# Design review: an antibody Fv against a MoaD/ThiS family protein

The target is a MoaD/ThiS family protein from Desulfobulbus sp., possibly a single domain of it.

Target sequence: MARIIIPFPFRKHTENRREVDIEGASLSQVIEGLVHRYPGLKTINDQPALLSVFINGRQVQGKTGEWDSVPLRSDDEVSLIIPIAGG

Starting Fv: VH: EVQLLESGGGVVQPGGSLRLSCAASGFDFSNSYMNWVRQAPGRGLEWVSAIFTRIDVIYYADSVKGRFTISRDNSKNTLYLQMNSLRAEDTAVYYCAKEDLFYTERPVPDIIDYWGQGTLVTVSS VL: DIVMTQSPLSLPVTPGEPASISCRSSQSLSKSSPTIFVDWYLQKPGQSPQLLIYLASNRASGVPDRFSGSGSGTDFTLKISRVEAEDVGVYYCMQSTQLPPTFGQGTRLEIK

Structure prediction before any mutation:
């Protein structure tokens, strides 16, 4: 189970929860599982560039198509961030 | 520096309406998580509503749902709270509050860290 | 809604002595991973609330190291190792694990 931190705009689709646990061995599997469990989040699959993804505090580099090669462990924390940084 | 200035408070009869404003400066208001939080006189804090100002994502406390409307005007850097069907229990100081991104070992959004000075709303006959 | 219950509600303290404030949630706020969405605010007399501790244990910018936070599950604690006169005010815990965010009822810290 990876723990996924849900950004504020998406929480209406995750039963008002800021965090959810999803099974998966890769980032792609966990995101697919997230959207399967919470269909209101289908925008993540359709427009993944809207999000920055962090695993244990480190930003995932590369294109979204590379998420199959990003391994996850059961203790991992995946933060989904809608970028609001200026500058 | 971040500044939040609430206005529009006053005395109103039960069933009346009031519109609160929060003038914002010192940050990118048009891409921000903004909140209203209230505090009844001599009482604790109660979250009221939140908005993501870039798009229409809005949440309300059950106690105000259907009666209050949060909104913004990004061209004026201003957050609003339209309060209708006011009740005595809505009497409070209303704070405008801003969330920010915090770093520890990772970015953490959605932490309320800046509060205005508040504006008093009194609902009495 | 998740209810946050603070104790004590009134806390008179002799300057220089430690203080401890408890906050209990109506359901567990911890998971197998360590991020805990509990924050602490201080409202000094005549002022707006200000962020003191975020994510249970991290001090906000400018907060002295005599303040510390801890806890997990349903039990969270704010500690002041040595109370100073400027620490007077009302302390609130808040959870943001689940909407709506909710505050404890507050703990008034006073100097005896």
């Amino acid at each position: 189970m990876a723990r996924i931190i849900i950004p504020f705009p998406f929480r209406k689709h995750t039963e008002n929860r800021r965090e959810v646990d999803i099974e998966g061995a890769s980032l792609s599997q966990v995101i697919e599982g997230l959207v399967h469990r919470y269909p209101g989040l289908k925008t993540i699959n359709d427009q993944p560039a809207l999000l920055s993804v962090f695993i244990n505090g480190r930003q995932v580099q590369g294109k979204t198509g590379e998420w199959d090669s990003v391994p996850l462990r059961s203790d991992d924390e995946v933060s989904l961030i809608i970028p609001i940084a200026g500058g | 520096e971040v500044q939040l200035l609430e206005s529009g408070g006053g005395v109103v009869q039960p069933g009346g309406s009031l519109r609160l404003s929060c003038a914002a400066s010192g940050f990118d208001f048009s891409n921000s998580y903004m909140n209203w939080v209230r505090q009844a006189p001599g009482r604790g804090l109660e979250w009221v509503s939140a908005i993501f100002t870039r798009i229409d994502v809005i949440y309300y406390a059950d106690s105000v749902k259907g009666r209050f409307t949060i909104s913004r005007d990004n061209s004026k850097n201003t957050l609003y709270l339209q309060m209708n069907s006011l009740r005595a229990e809505d009497t409070a100081v209303y704070y405008c509050a801003k969330e920010d991104l915090f770093y520890t070992e990772r970015p953490v959004p959605d932490i309320i860290d800046y509060w205005g000075q508040g504006t008093l709303v009194t609902v009495s006959s | 809604d998740i209810v946050m219950t603070q104790s004590p509600l009134s806390l008179p303290v002799t300057p220089g002595e430690p203080a401890s404030i408890s906050c209990r949630s109506s359901q567990s706020l911890s998971k197998s991973s360590p991020t805990i969405f509990v924050d602490w605010y201080l409202q000094k007399p005549g002022q707006s609330p200000q962020l003191l501790i975020y994510l249970a244990s991290n001090r906000a910018s400018g907060v002295p190291d005599r303040f510390s936070g801890s806890g997990s599950g349903t039990d969270f604690t704010l500690k002041i190792s040595r109370v100073e006169a400027e620490d007077v005010g009302v302390y609130y815990c808040m959870q943001s694990t689940q909407l709506p965010p909710t505050f404890g009822q507050g703990t008034r810290l006073e100097i005896k």

The site combines hydrophobic surface (I5, F8, P9, F54, I81, I82, I84), a mostly charged stretch from R11 to E19, and the charges of R3 and E77. Target residues have no prefix, while H: and L: mark the binder's heavy and light chains, each numbered sequentially.

All structures and binding effects here come from computation, not experiment. Each mutant is built on and compared with the parent, the best design up to that point.

## H:Y33F, H:Y59F and H:V108I

H:Y33 lies against F8, P9 and I84, and H:V108 grazes R18. H:Y59 rests on F8 and K12 and hydrogen-bonds to the backbone of F8, R11 and K12.

With these changes, predicted binding suffers badly. The complex cannot be modelled reliably, so contacts cannot identify the cause. The starting design remains the parent.

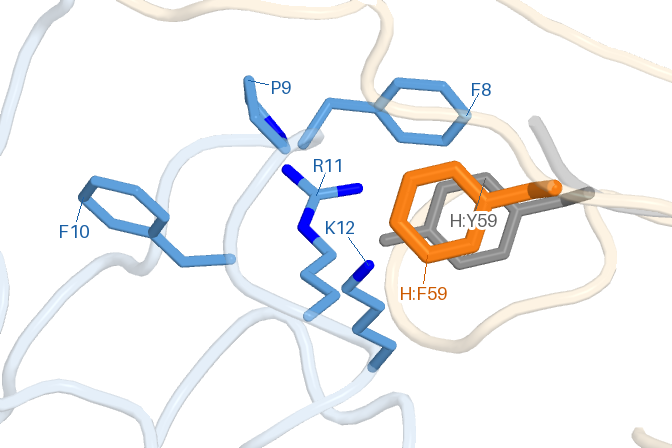
H:Y59F near F8, R11 and K12, with the old side chain gray, the new one orange and target residues blue. These views use one predicted model apiece and draw its polar contacts as dashes; the discussion ignores those that don't recur across predictions.

## L:Q98L and L:L99M

In CDR-L3, L:Q98 touches N16, while L:L99 touches R11 and N16 and pairs with the N16 backbone.

For this mutant, predicted affinity rises sharply, and it becomes the parent. L:L98 extends to R17, L:M99 keeps its predecessor's contacts, and H:D110 gains a hydrogen bond to the F8 backbone. Leucine may suit the aliphatic stem of R17, though neither change is isolated.

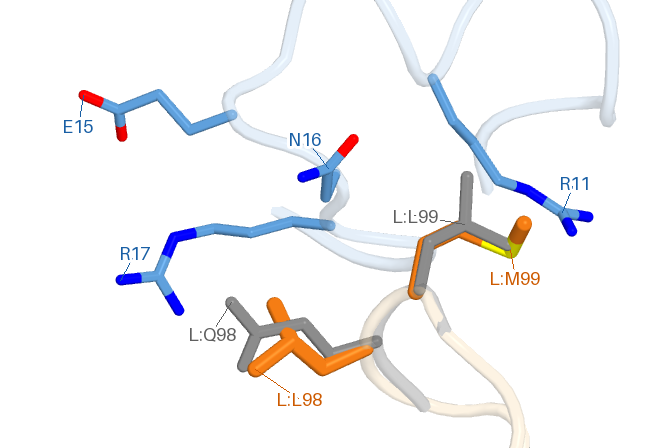
L:Q98L and L:L99M beside R11, N16 and R17.

## H:D28T, H:D110E and L:T97S

H:D28 grazes A85. H:D110, in CDR-H3, forms a salt bridge with R11 and bonds to the F8 backbone. L:T97 pairs with the R18 backbone.

Following these changes, the modelled complex is more stable, and all three carry forward. H:E110 adds packing against F8 and a backbone bond to R18, L:S97 adds a hydrogen bond to E19, and H:T28 stays peripheral. Glutamate's longer reach may help, but the credit cannot be divided.

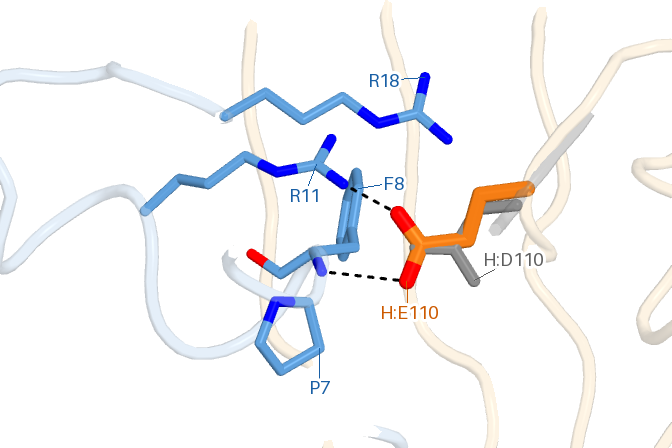
H:D110E among P7, F8, R11 and R18.

## H:Y59W, H:D100S and L:F37Y

H:Y59 rests on F8 and K12 and bonds to their backbone. H:D100 skims G87, and L:F37 in CDR-L1 covers I5, R18 and E19.

With the parent as baseline, these changes greatly lower predicted affinity and are dropped. H:W59 spreads onto R11 and N16 without the backbone bonds, H:S100 skims I84, and L:Y37 trades I5 for a hydrogen bond to E19. H:F52 also loses F8, so the larger rings may be displacing their neighbours.

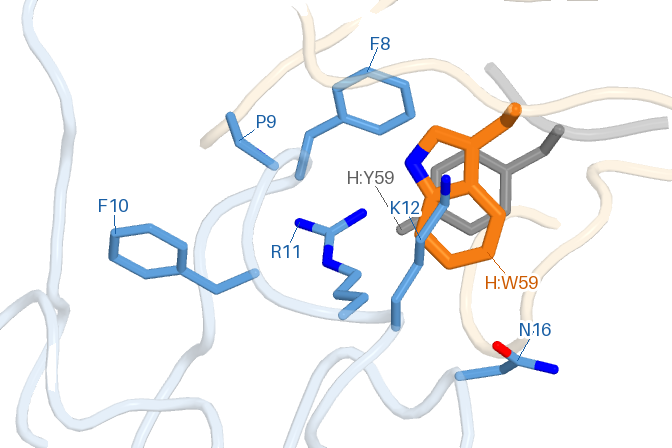
H:Y59W with F8, R11, K12 and N16.

## L:L29F, L:L98V and L:M99F

L:L29 scarcely reaches E19. L:L98 lies along N16 and R17, and L:M99 along R11 and N16.

Here computed binding suffers heavily, and the parent stands. L:F29 remains marginal, L:V98 loses R17 and nearly leaves N16, and L:F99 swaps R11 for F8 while keeping its backbone bond. Valine may be too short, or phenylalanine too rigid beside R11.

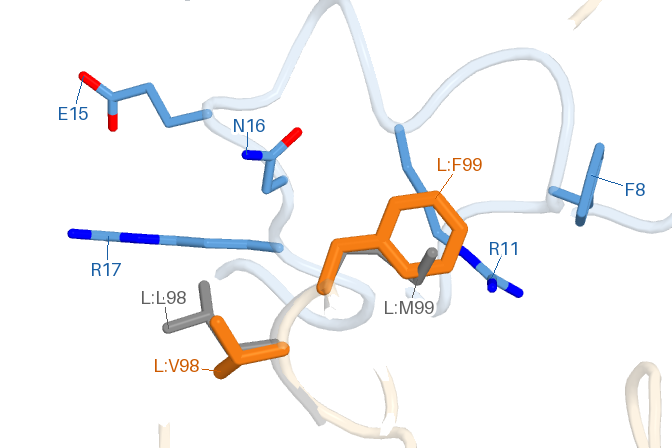
L:L98V and L:M99F near F8, R11, N16 and R17.

## H:E110G

H:E110 pairs with the charge of R11, packs and hydrogen-bonds at F8, and bonds to R18 through its own backbone.

For the glycine mutant, predicted affinity falls steeply, and it is discarded. The R18 bond alone survives at this position, and H:Y33 loses I84. The acidic side chain probably anchors the loop, although glycine's flexibility may add to the cost.

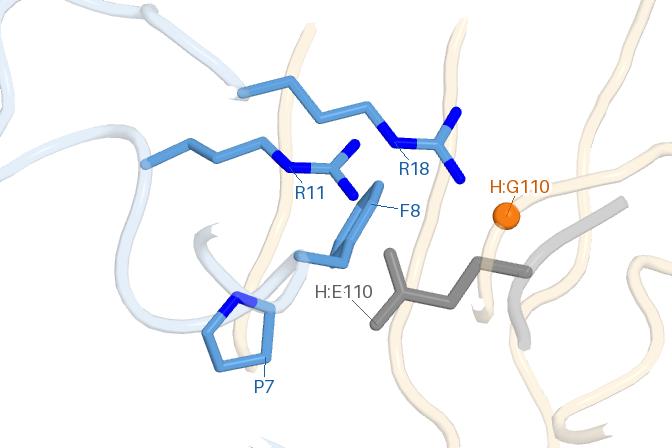
H:E110G beside F8, R11 and R18.

## H:V57A

H:V57, in CDR-H2, sits against F8 and P9.

Following H:V57A, the modelled complex is about equally stable, and the parent keeps valine. Alanine touches the same residues, and H:I55 gains contact with P9. A methyl group appears sufficient here.

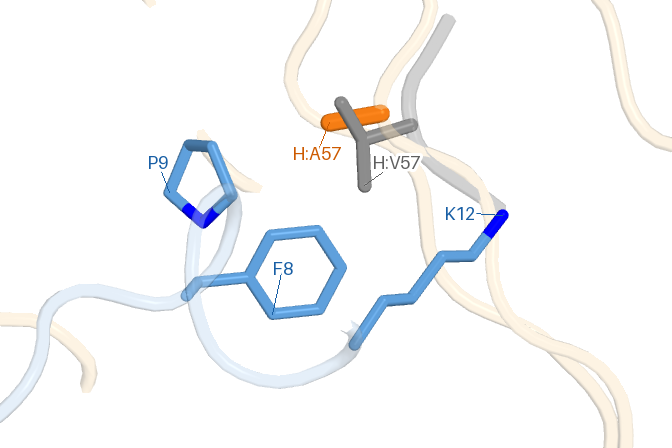
H:V57A next to F8, P9 and K12.

## L:S97Q

L:S97 pairs with the R18 backbone and hydrogen-bonds to E19.

Against the parent, L:S97Q lowers predicted affinity by a wide margin and is not kept. Glutamine retains the backbone pairing but only leans on E19, which loses L:F37 and bonds to L:S30. The longer side chain probably crowds this junction of light-chain loops.

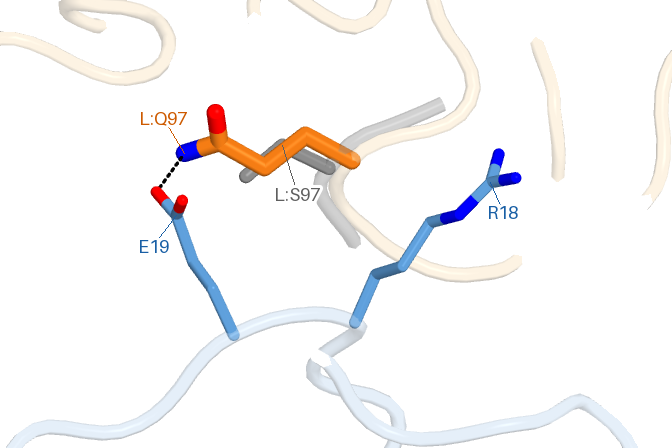
L:S97Q with R18 and E19.

## H:V57L

This change lengthens H:V57, which contacts F8 and P9.

With leucine, predicted binding suffers severely, so valine stays. H:L57 touches P9 and K12 but no longer F8. Since alanine is tolerated, excess bulk or an awkward shape is the likely problem.

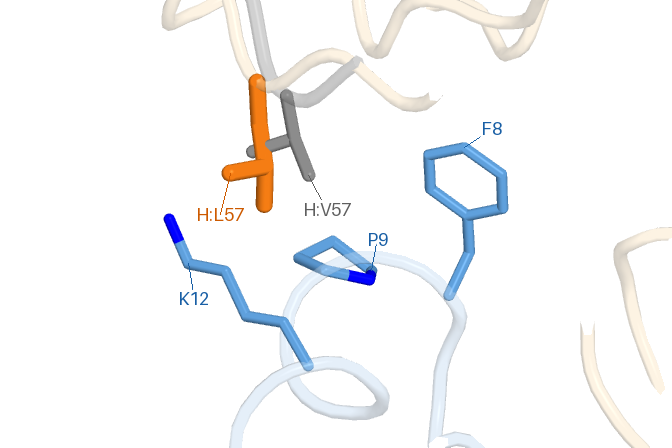
H:V57L next to F8, P9 and K12.

## L:S30P and L:T35V

In CDR-L1, L:S30 hydrogen-bonds to R3, and L:T35 to E77.

For this mutant, expected affinity falls far below that of the parent, which is retained. L:P30 rests on E19, L:V35 meets E77 without a hydrogen bond and offers its backbone to R3, and L:S33 stops packing against R3. Removing hydroxyls beside charged residues is plausibly costly, and proline may also reshape the loop.

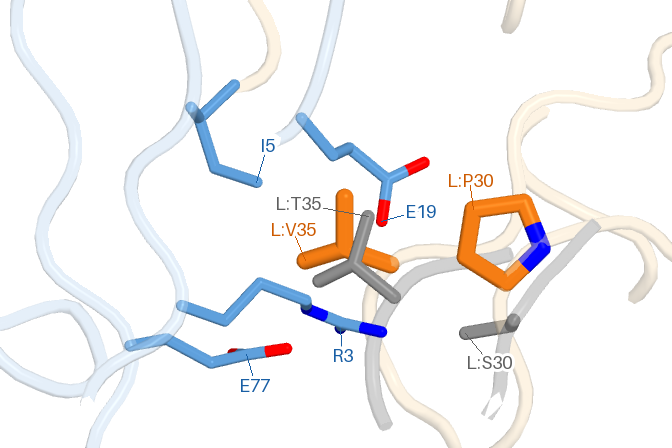
L:S30P and L:T35V among R3, I5, E19 and E77.

## H:P107V

H:P107, in CDR-H3, rests against F54 and G57.

Following H:P107V, the modelled complex is more stable, and this mutant becomes the parent. Valine contacts I5 and E77, H:Y103 picks up F54, and H:R106 gains bonds to the backbone of G57 and D75. Releasing proline's constraint seems to let the loop settle differently on the target's strands.

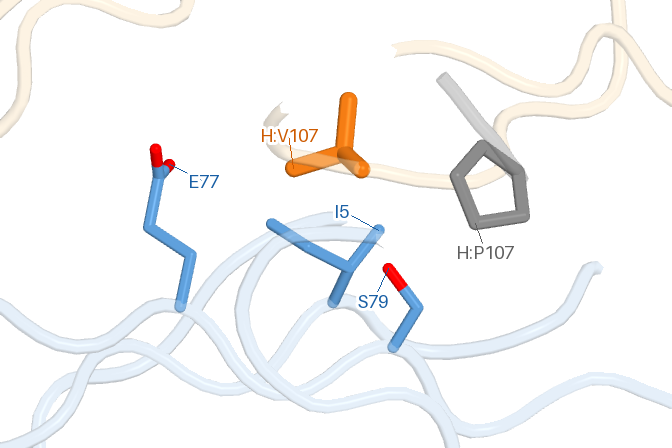
H:P107V near I5, E77 and S79, with the old binder laid onto the new pose.

## L:P34I and L:L98F

L:P34 only brushes E77, while L:L98 contacts N16 and R17.

Together these changes keep predicted affinity near the parent's baseline and are not adopted. L:I34 packs against E77 and L:F98 retains R17 without N16, while L:S33 loses its R3 packing and E77 bond. Gains and losses may cancel.

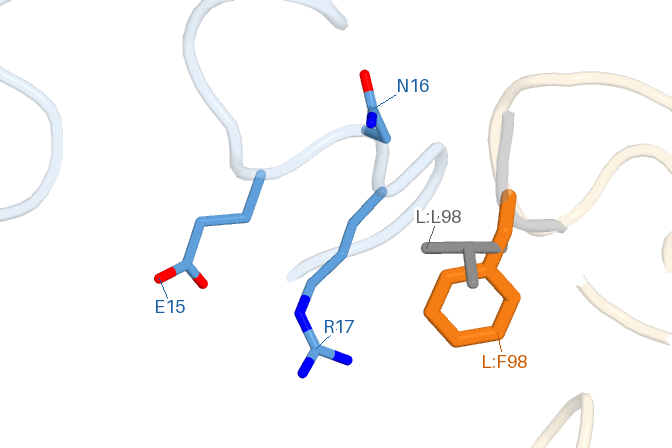
L:L98F beside E15, N16 and R17.

## H:A50E, L:F37L and L:S97I

H:A50 touches F8, L:F37 covers I5, R18 and E19, and L:S97 bonds to R18 and E19.

With this set, predicted binding suffers greatly, and the parent is unchanged. No dependable model of the complex emerges. A charge beside F8, a lost aromatic face and extra bulk at L:97 are all possible causes.

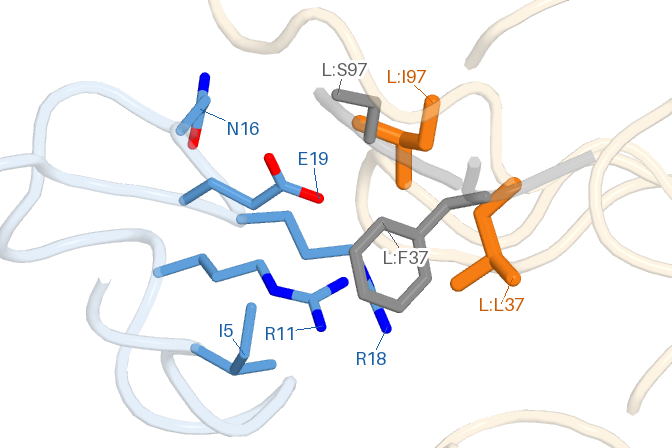
L:F37L and L:S97I with I5, R18 and E19.

## H:Y59F

H:Y59 lies on F8 and K12 and bonds to the backbone of F8, R11 and K12.

For this mutant, predicted affinity stays roughly level, and the parent keeps tyrosine. Phenylalanine loses the hydrogen bonds but contacts F8, R11 and K12, and L:M99 gains F8. The ring seems to matter more than its hydroxyl. The first mutant's decline therefore probably involves H:Y33F, H:V108I or the combination, though its parent differs.

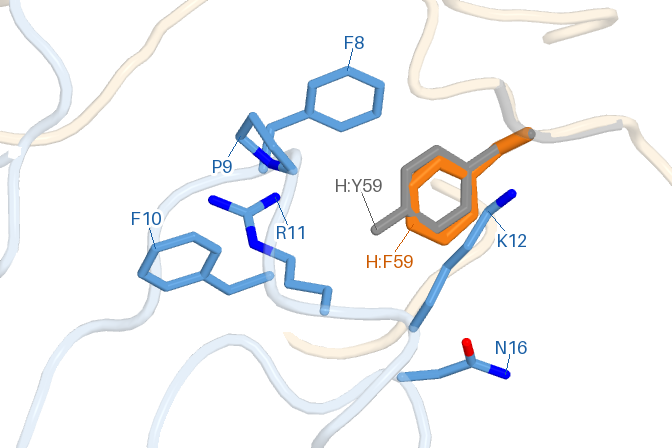
H:Y59F beside F8, R11, K12 and N16.

## L:S97A

L:S97 holds R18 through its backbone and E19 through its hydroxyl.

Following L:S97A, the modelled complex is about as stable, and serine stays. Alanine preserves the R18 pairing, while the E19 bond disappears, as does one between L:S32 and R3. This suggests that glutamine's penalty comes from its size more than from the missing hydrogen bond.

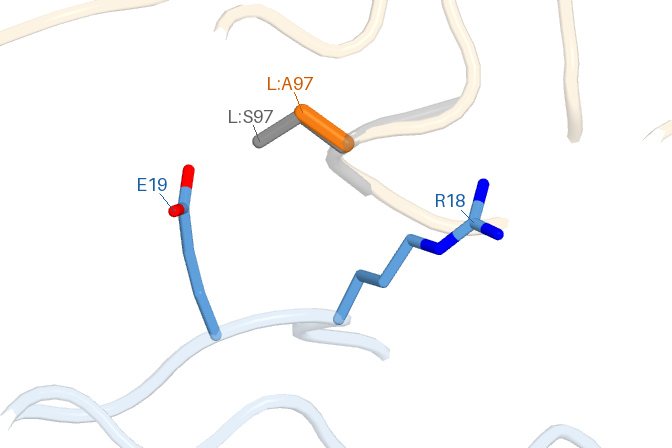
L:S97A with R18 and E19.

## The resulting design

The best design overall is the H:P107V mutant, which also carries H:D28T, H:D110E, L:T97S, L:Q98L and L:L99M. It is predicted to bind far better than the start, and its interface is modelled with confidence.

Final Fv: VH: EVQLLESGGGVVQPGGSLRLSCAASGFTFSNSYMNWVRQAPGRGLEWVSAIFTRIDVIYYADSVKGRFTISRDNSKNTLYLQMNSLRAEDTAVYYCAKEDLFYTERVVPEIIDYWGQGTLVTVSS VL: DIVMTQSPLSLPVTPGEPASISCRSSQSLSKSSPTIFVDWYLQKPGQSPQLLIYLASNRASGVPDRFSGSGSGTDFTLKISRVEAEDVGVYYCMQSSLMPPTFGQGTRLEIK

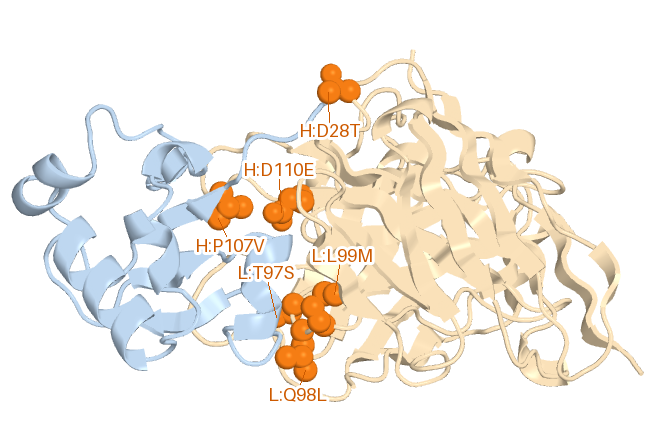
The whole final complex, with the target pale blue, the binder pale orange and side chains that differ from the start as orange spheres.

## What this target wants from a binder

The predictions favor an aromatic surround for F8 and P9, supplied by H:Y33, H:F52 and either tyrosine or phenylalanine at H:59. Nearby, H:57 does best with valine or alanine. In CDR-H3, they favor glutamate at H:110 facing R11, and valine over proline at H:107, near I5.

In the light chain, the favored designs pair the CDR-L3 backbone with N16 and R18, using a small residue at L:97, a hydrophobe long enough to reach R17 at L:98, and methionine at L:99. They also keep L:F37 over I5, and CDR-L1 hydroxyls facing R3 and E77. Apart from L:97, these light-chain preferences rest on combined changes.

The clearest things to avoid are removing the H:110 side chain and lengthening H:57 or L:97. Larger rings at H:59 or L:99 and a charge at H:50 are suspect, but appear only alongside other changes. At H:59 and L:97, the predictions suggest that fit matters more than keeping a hydroxyl's hydrogen bonds.